# Antibody Fv variants against an EFTu-like domain

The target is translation elongation factor EFTu-like domain-containing protein.

Target sequence (residues named without a prefix): MAKTKEAEKLVGKVTHFFSNIDVAVINLSGSLKEGDEIRIMGGENTDFNQTVDSMQVDHKEVKSAKKGDEVGLKVKEKVREGYNVYKI

Starting Fv (heavy chain H: and light chain L:, each numbered sequentially): VH: QVQLVQSGAEVKKPGSSVKVSCKASGYSALDFPISWVRQAPGQGLEYLGIIFSALDIKNYNEKFKGRVTITADKSTSTAYMELSSLRSEDTAVYYCAREDYFSSRSPGGLHVWGQGTMVTVSS VL: DVVMTQSPLSLPVTLGQPASISCRSSQSLTDSDGYTDLYWFQQRPGQSPRRLIYEGSNLDSGVPDRFSGSGSGTDFTLKISRVEAEDVGVYYCMQDFGKPSTFGQGTKLEIK

In silico complex, binder last:
């Protein structure tokens, strides 16, 4: 079964990943808030959904983030620079 | 450019604790994770743990069985590593290190290193 | 933990000659998307480690192009095409695929 891209709304791209703590850094092109469902996909085989739990912007834990922010958040799978983040 | 400056050498007795500091300068960027690595004399490198203070996320190498505690003080841009119940085999140079992904070409790994802090444990 | 095994542990080399250092991991460091979480560090005598290579084969800024990294899966190689006196030191591979990150034992490069 081929993977189906759920491109409802692109909200960001991954810019970095810290493997020892499973934290991704995402450069936002749309808004994101605690409780949102997101889909992260990239490469040949990475495609997963998760709920946004906690986010960090500019040294602070935040409940919402906007276009242009760089957001740190914990992800359940390894991700790479350039992977797309969609809000479902 | 980020620089990591560590506290000075320490001599400790077995059973005591040591707390090593690591101050970030240049970017003042404790919003990025700080890792701790040690090197016993004449030996290789060993990963101790990491802190991302902005989200209060930490992870420790299980080998240290709760003896290592890593903290950070955002107001001073300083991370700390405390190792308790010291043994002679804990004698090592302790390094802090972090990634500098702002250079856009340095994903992952330990790019920026402190100068090291020698901790000697002897009776 | 992922075990990283380097060879040789001691590498005497004549100035101007090539050097090659092998690193093997106990499990694949290449993910399903083809990315490799293997890094190389140089530690000159009396200094902190310096990263040379990230993600298997990418040279860090300021690292001479006589250094190169290659390999995938479990087998990796650091090469120096023409050894210079400033290359004396200990070289470590590191994996960042599994937790915790782990290092090879180190390869001491010496000039003969």
């Amino acid at each position: 079964m081929a993977k189906t891209k759920e491109a409802e709304k692109l909200v960001g791209k991954v810019t970095h990943f810290f493997s020892n703590i499973d934290v991704a850094v995402i450069n936002l092109s749309g808004s994101l808030k605690e409780g949102d469902e997101i889909r992260i996909m990239g490469g040949e085989n990475t495609d997963f959904n998760q709920t946004v739990d906690s986010m960090q912007v500019d040294h602070k834990e935040v409940k919402s983030a906007k276009k242009g922010d760089e957001v740190g958040l914990k992800v359940k799978e390894k991700v790479r620079e350039g992977y797309n983040v969609y809000k479902i | 450019q980020v620089q990591l400056v560590q506290s000075g050498a320490e001599v400790k007795k077995p059973g005591s604790s040591v707390k090593v500091s690591c101050k970030a300068s240049g970017y003042s960027a404790l919003d990025f994770p700080i890792s701790w690595v040690r090197q016993a004399p004449g030996q290789g490198l060993e990963y101790l743990g990491i802190i991302f203070s902005a989200l209060d996320i930490k992870n420790y190498n299980e080998k240290f069985k709760g003896r290592v505690t890593i903290t950070a003080d955002k107001s001073t841009s300083t991370a700390y590593m405390e190792l308790s119940s010291l043994r002679s085999e804990d004698t090592a140079v302790y390094y802090c290190a972090r990634e500098d992904y702002f250079s856009s070409r340095s994903p992952g790994g330990l790019h920026v290193w402190g100068q090291g802090t020698m901790v000697t444990v002897s009776s | 933990d992922v075990v990283m095994t380097q060879s040789p542990l001691s590498l005497p080399v004549t100035l101007g000659q090539p050097a090659s250092i092998s690193c093997r991991s106990s499990q694949s460091l290449t993910d399903s998307d083809g990315y490799t979480d293997l890094y190389w560090f140089q530690q000159r005598p009396g200094q902190s480690p310096r990263r040379l290579i990230y993600e298997g084969s990418n040279l860090d800024s300021g690292v001479p192009d006589r250094f190169s990294g290659s390999g995938s899966g479990t087998d990796f190689t650091l090469k120096i095409s023409r050894v210079e006196a400033e290359d004396v030191g200990v070289y470590y591979c590191m994996q960042d695929f599994g937790k915790p990150s782990t290092f090879g034992q180190g390869t001491k490069l010496e000039i003969k």

All structures and binding effects described here are computed, and none is measured.

## H:Y101H and L:Y35T

With H:Y101H and L:Y35T, the variant is level with the starting design by the score, so neither change is kept. H:His101 gives up the tyrosine's contact with Val25 and hydrogen bond to Glu70, while L:Thr35 reaches Arg80 but no longer Tyr83. H:Phe102 settles against Phe18 and Val25, which may compensate.

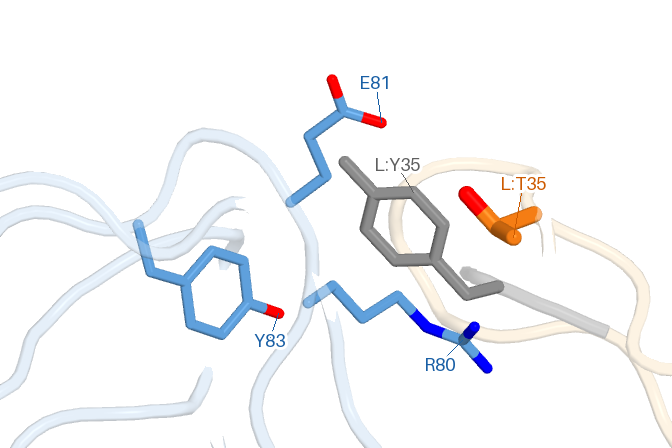
L:Y35T beside Arg80, Glu81 and Tyr83, with the old side chain gray, the new one orange and target residues blue. Here and below, any dashes link polar atoms that lie close in one sampled model; only those that persist from model to model count as bonds in the text.

## H:L30P and H:F52Y

H:L30P with H:F52Y gives a better predicted binder, which becomes the best design so far. In CDR-H1, H:Pro30 grazes His59 and Glu70, where leucine had no lasting contact, and H:Phe32 gains His16. In CDR-H2, H:Tyr52 keeps the ring's hydrophobic contacts with Ile21 and Val23 but not Gln56. Proline may help by restraining its loop, though the two changes cannot be separated.

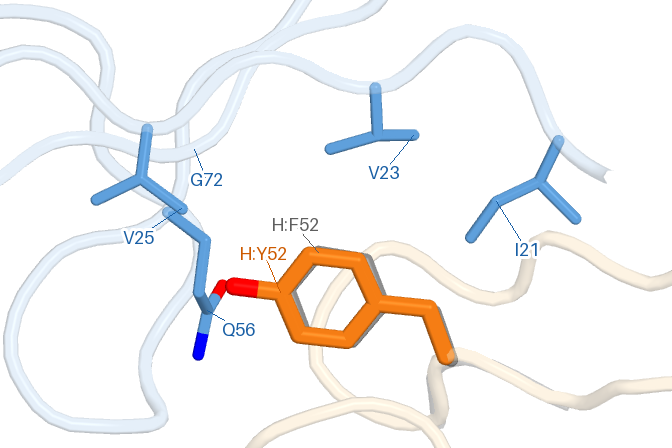
H:F52Y among Ile21, Val23, Val25 and Gln56.

## H:P30F, H:A54L and L:Y35W

Combining H:P30F, H:A54L and L:Y35W is inferior by the score, and the changes are dropped. The extra bulk adds little: H:Phe30 only brushes the target, H:Leu54 adds His59 to its Gln56 contact, and L:Trp35 keeps Arg80 but loses Tyr83. Elsewhere, H:Phe32 leaves His16 and H:Tyr101 leaves Glu70, suggesting that the larger side chains unsettle neighbouring loops.

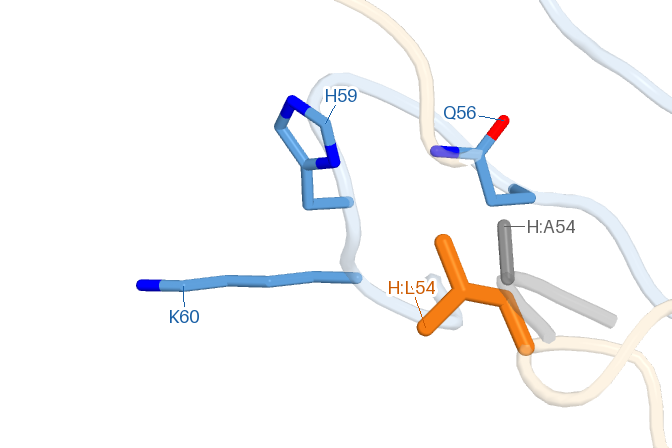
H:A54L near Gln56, His59 and Lys60.

## H:F32Y and H:P33A

The variant with H:F32Y and H:P33A is superior by the score, and both changes carry forward. H:Tyr32 lies against His59 instead of His16 and Phe18, and H:Ala33 keeps Phe18 while releasing Ile21. H:Tyr52 now reaches Phe18, and H:Glu99 hydrogen-bonds to His16. The smaller residue at position 33 plausibly lets its neighbours close around these two target rings.

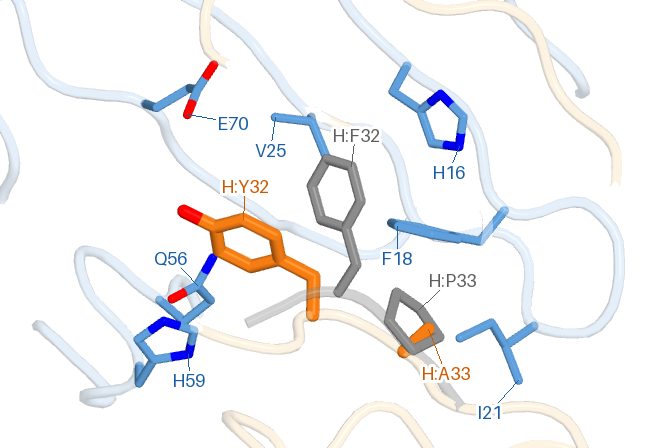
H:F32Y and H:P33A with His16, Phe18, Ile21 and His59.

## H:Y52L, H:L55N and L:S101L

H:Y52L, H:L55N and L:S101L make a much poorer predicted binder and are discarded. H:Leu52 still covers Phe18, Ile21 and Val23, but lacks the hydrogen bond to Gln56 that tyrosine makes in the best design so far. H:Asn55 bonds to Gln56 while giving up leucine's contacts with Ser54, Met55 and Glu61. L:Leu101 loses both hydrogen bonds to Asn20. Any of these losses could contribute.

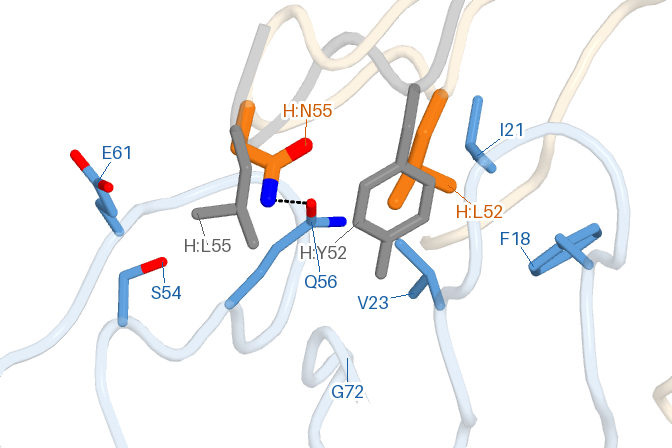
H:Y52L and H:L55N near Phe18, Ile21, Val23, Gln56 and Glu61.

## H:A33L and H:Y52F

The pair H:A33L and H:Y52F is far inferior by the score and is not kept. H:Leu33 touches Phe18 just as alanine does, while H:Phe52 loses Phe18 and, lacking a hydroxyl, the hydrogen bond to Gln56. H:Glu99 and H:Tyr101 both part from His16. Leucine may be crowding a site that suits a small side chain.

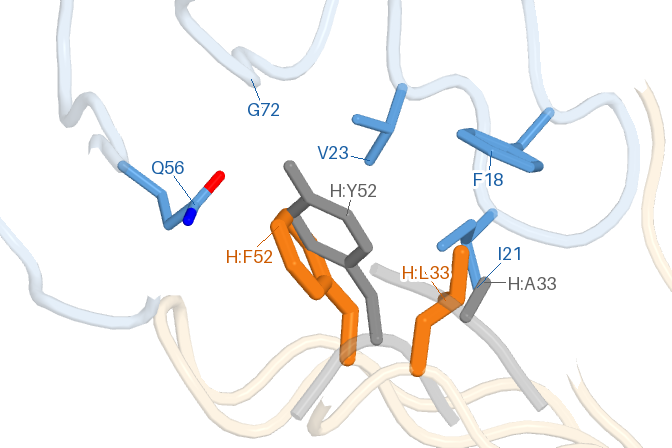
H:Y52F and H:A33L beside Phe18, Ile21, Val23 and Gln56.

## H:I50Y and H:S106N

H:I50Y with H:S106N yields a far poorer predicted binder, which is set aside. Beforehand, H:Ile50 rests on Asn20 and Ile21, and the H:Ser106 backbone bonds to His16. The variant cannot be placed reliably on the target, so its contacts offer no explanation. That tyrosine is too large beside the Asn20 loop is only a guess.

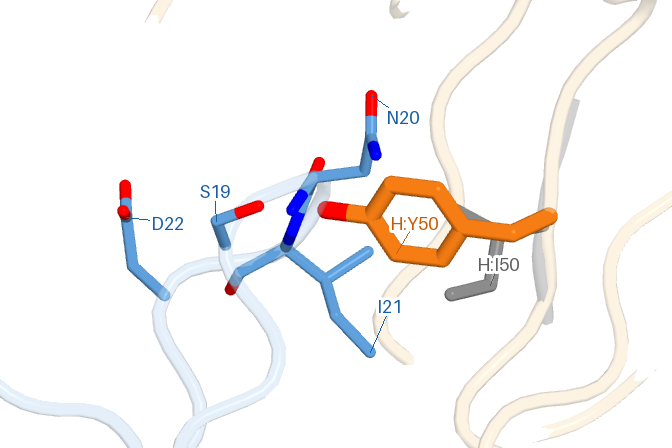
H:I50Y, overlaid on the earlier design's pose, beside Ser19, Asn20, Ile21 and Asp22.

## L:D37Q and L:K99V

L:D37Q and L:K99V leave the variant inferior by the score, so the original residues stay. L:Gln37 touches Lys78 but cannot replace aspartate's salt bridges to Lys78 and Arg80. L:Val99 keeps Asn20 and loses the bridge to Asp22. Arg80 also exchanges L:Asp31 for L:Glu55 as a partner. Matching charges appear to matter at one or both changed positions.

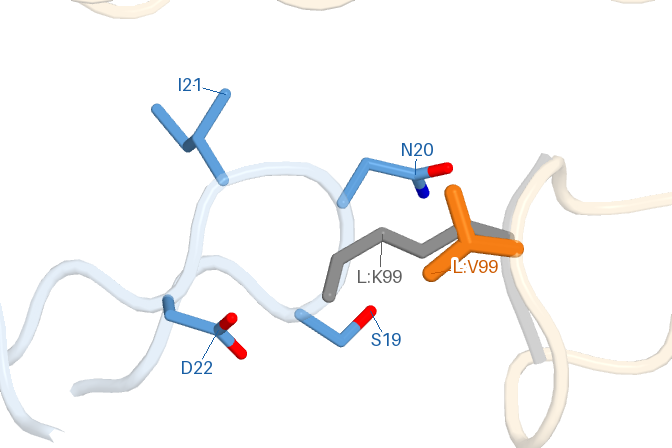
L:K99V next to Ser19, Asn20, Ile21 and Asp22.

## H:S104G and H:P107D

H:S104G with H:P107D is about equal by the score, and the best design so far stands. These CDR-H3 positions are peripheral here: H:Gly104 just reaches Glu81, and H:Asp107 loses proline's faint contact with His16. The H:Ser106 backbone switches its hydrogen bond from His16 to Glu81, apparently an even trade.

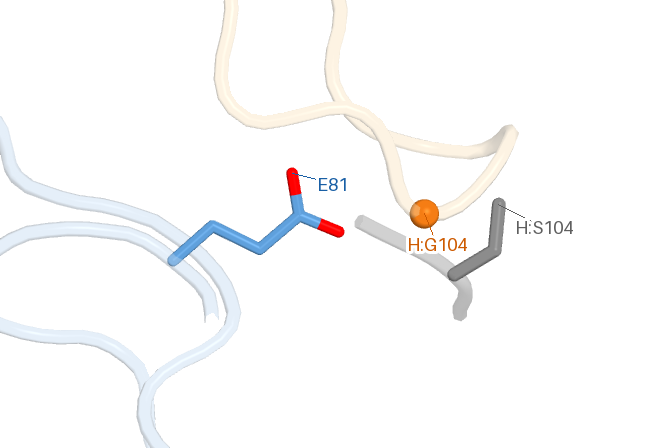
H:S104G near Glu81.

## H:P107Y and L:S32H

H:P107Y and L:S32H produce a comparable predicted binder and are not adopted. H:Tyr107 hydrogen-bonds to Glu81, and L:His32 retains serine's contacts with Asn45 while adding a bond to Thr46. H:Ser106 loses its bond to His16. New polar contacts may do little more than repay the cost of displacing water.

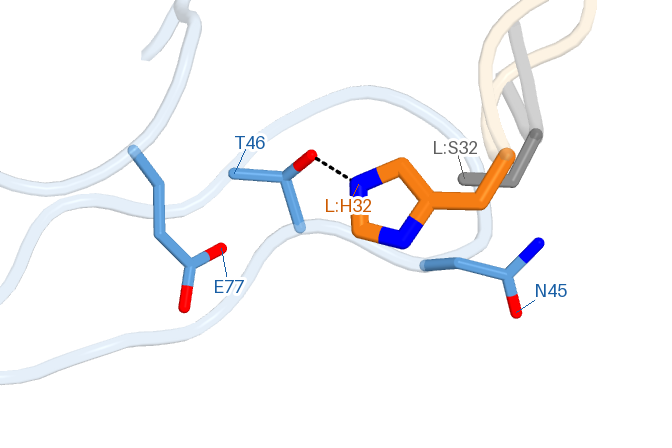
L:S32H with Asn45, Thr46 and Glu77.

## H:R105K and H:S106R

By the score, H:R105K with H:S106R ties with the best design so far, which stays in place. H:Lys105 has less contact with Glu81 than arginine does. H:Arg106 keeps the backbone bond to His16 and adds a hydrogen bond to Thr15 and a salt bridge to Glu70. The contacts do not explain why this brings no gain.

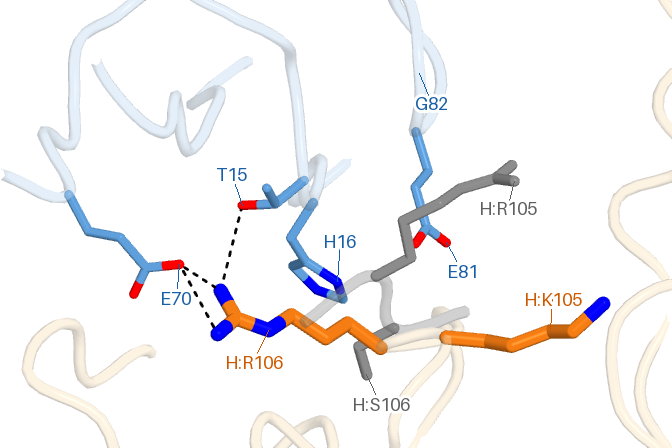
H:S106R and H:R105K near Thr15, His16, Glu70 and Glu81.

## H:A33W and H:N59T

H:A33W and H:N59T result in a much poorer predicted binder and are dropped. Each keeps its predecessor's contact, H:Trp33 with Phe18 and H:Thr59 with the Asn20 backbone. The losses fall on neighbours: H:Ile50 separates from Asn20, and H:Tyr52 stops packing against Phe18 and Gln56. As with leucine, bulk at position 33 may wedge the surfaces apart.

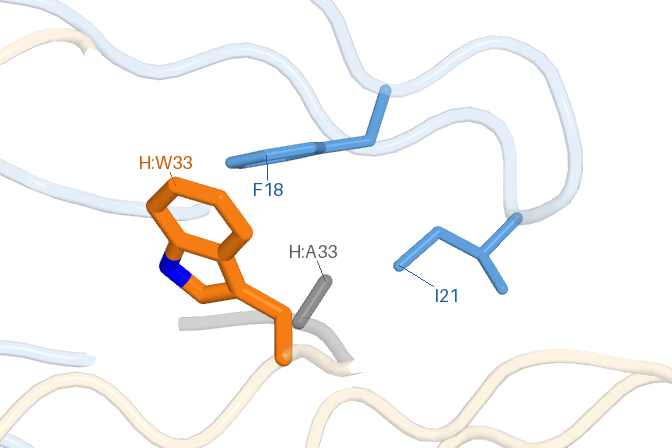
H:A33W beside Phe18 and Ile21.

## H:E99I and L:S101L

The variant carrying H:E99I and L:S101L is inferior by the score and is not kept. H:Ile99 still lies against His16 and Phe18 but cannot hydrogen-bond to the histidine ring. L:Leu101 holds Asn20 through its backbone alone, and H:Asn59 loses its bond to that residue. Hydrophobic contact seems an inadequate substitute for polar pairing at one or both sites.

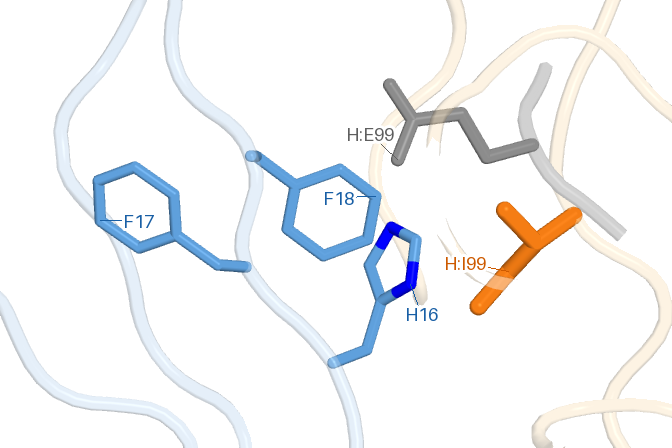
H:E99I with His16, Phe17 and Phe18.

## H:S28T and H:G109F

H:S28T with H:G109F is superior by the score and becomes the best design so far. The contacts do not account for this. H:Thr28 only skims His59, and H:Phe109, like glycine, makes no consistent target contact. H:Asp31 gains a hydrogen bond to Gln56, while H:Ser106 and L:Asp96 lose bonds. An effect on loop shape is possible.

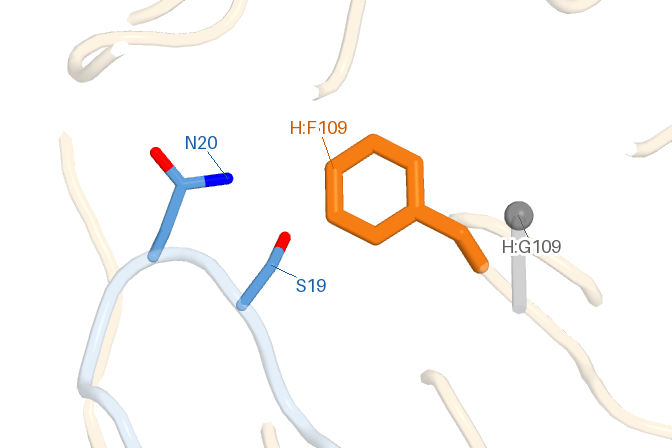
H:G109F shown with Ser19 and Asn20.

## L:D31K and L:S101M

L:D31K and L:S101M give a similar predicted binder, so neither carries forward. L:Lys31 forfeits the salt bridge to Arg80 and sits near the like-charged Lys78. L:Met101 touches Asn20 without serine's hydrogen bonds. The contacts do not explain this tolerance, but it suggests that neither original interaction is essential.

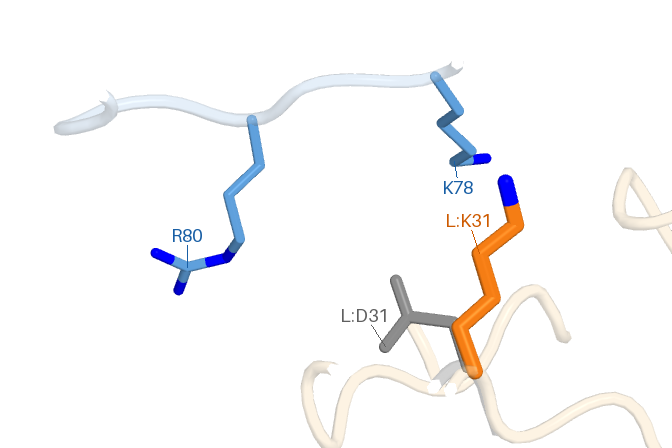
L:D31K near Lys78 and Arg80.

## H:D31F, H:F102Y and H:G108E

Together, H:D31F, H:F102Y and H:G108E make a better predicted binder, and all three are kept. H:Asp31 touches Phe18 and bonds to Gln56, whereas H:Phe31 spreads across Phe18, Val25, Gln56, Glu70, Val71 and Gly72. This partly hydrophobic strand surface should suit an aromatic ring. H:Tyr102 only grazes Glu70 and H:Glu108 has no stable contact, so H:Phe31 is the likeliest contributor, though it is not tested alone.

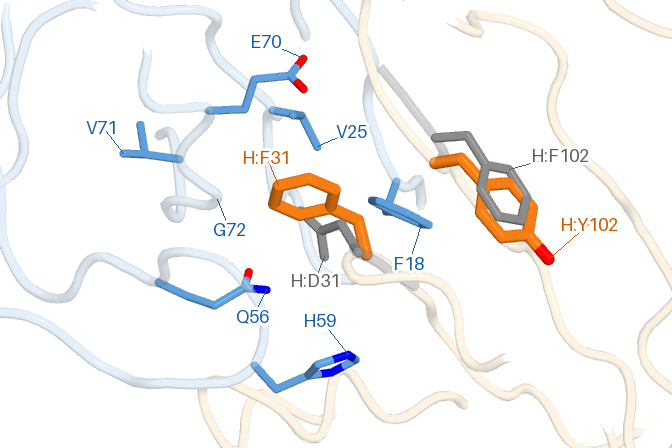
H:D31F and H:F102Y among Phe18, Val25, Gln56, Glu70, Val71 and Gly72.

## H:A29N, H:L55N and L:D33Q

H:A29N, H:L55N and L:D33Q are together far inferior by the score and are discarded. H:Asn29 gains a backbone bond to His59, but H:Asn55 trades leucine's broad packing for a hydrogen bond to Glu61. The longer, neutral L:Gln33 bonds to Gly43 and Tyr83, losing aspartate's bonds to Thr46 and the Glu44 and Asn45 backbone. A short carboxylate probably fits that loop more closely.

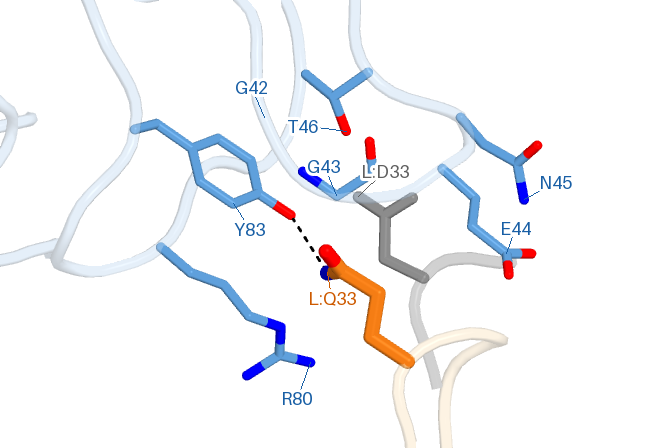
L:D33Q beside Gly43, Glu44, Asn45, Thr46 and Tyr83.

## H:P30L and H:F109G

Restoring two starting residues through H:P30L and H:F109G gives a much poorer predicted binder, which is rejected. In the best design so far, H:Pro30 touches Asp58 and bonds to Gln56 through its backbone, and H:Phe109 now rests on His16. These contacts vanish, and H:Phe31 comes off Phe18 and Val25. Proline may be positioning its aromatic neighbour, although either reversal could contribute.

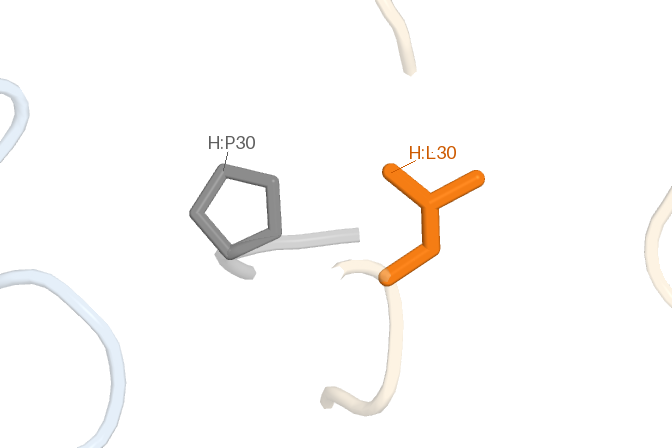
H:P30L, with the old binder overlaid on the new pose and no target residue near enough to draw.

## The final design

The best design overall is far superior to the start by the score. It carries H:S28T, H:L30P, H:D31F, H:F32Y, H:P33A, H:F52Y, H:F102Y, H:G108E and H:G109F, with the light chain unchanged, and its interface is predicted with confidence.

Final sequence: VH: QVQLVQSGAEVKKPGSSVKVSCKASGYTAPFYAISWVRQAPGQGLEYLGIIYSALDIKNYNEKFKGRVTITADKSTSTAYMELSSLRSEDTAVYYCAREDYYSSRSPEFLHVWGQGTMVTVSS VL: DVVMTQSPLSLPVTLGQPASISCRSSQSLTDSDGYTDLYWFQQRPGQSPRRLIYEGSNLDSGVPDRFSGSGSGTDFTLKISRVEAEDVGVYYCMQDFGKPSTFGQGTKLEIK

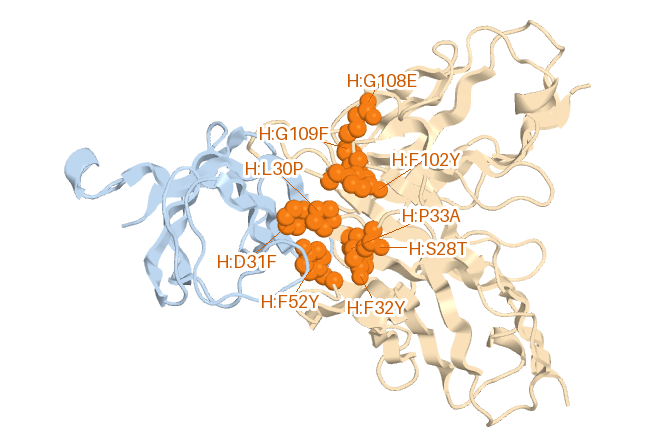
The whole final complex, with the target pale blue, the binder pale orange and side chains that differ from the start as orange spheres.

## What this target wants from a binder

Because the changes come in groups, preferences at single positions are inferences. On the surface formed by Phe18, Ile21, Val23 and Val25, the predictions favor aromatic H:Phe31 and H:Tyr52, supported by rigid H:Pro30 and small H:Ala33. They favor aliphatic H:Ile50 against Asn20 and Ile21, and H:Leu55 against Met55 and Gln56. His16 is met by a polar partner, H:Glu99, and a ring, H:Phe109.

On the light chain, the predictions favor keeping L:Asp33 at the loop from Gly43 to Thr46, L:Asp37 opposite Lys78 and Arg80, and L:Lys99 opposite Asp22.

Extra polar contacts from H:106 or H:107 bring no clear predicted gain. The predictions argue against bulk at H:33 or H:50, asparagine at H:55, removing H:Pro30 and H:Phe109 together, and neutralizing H:Glu99, L:Asp33, L:Asp37 or L:Lys99.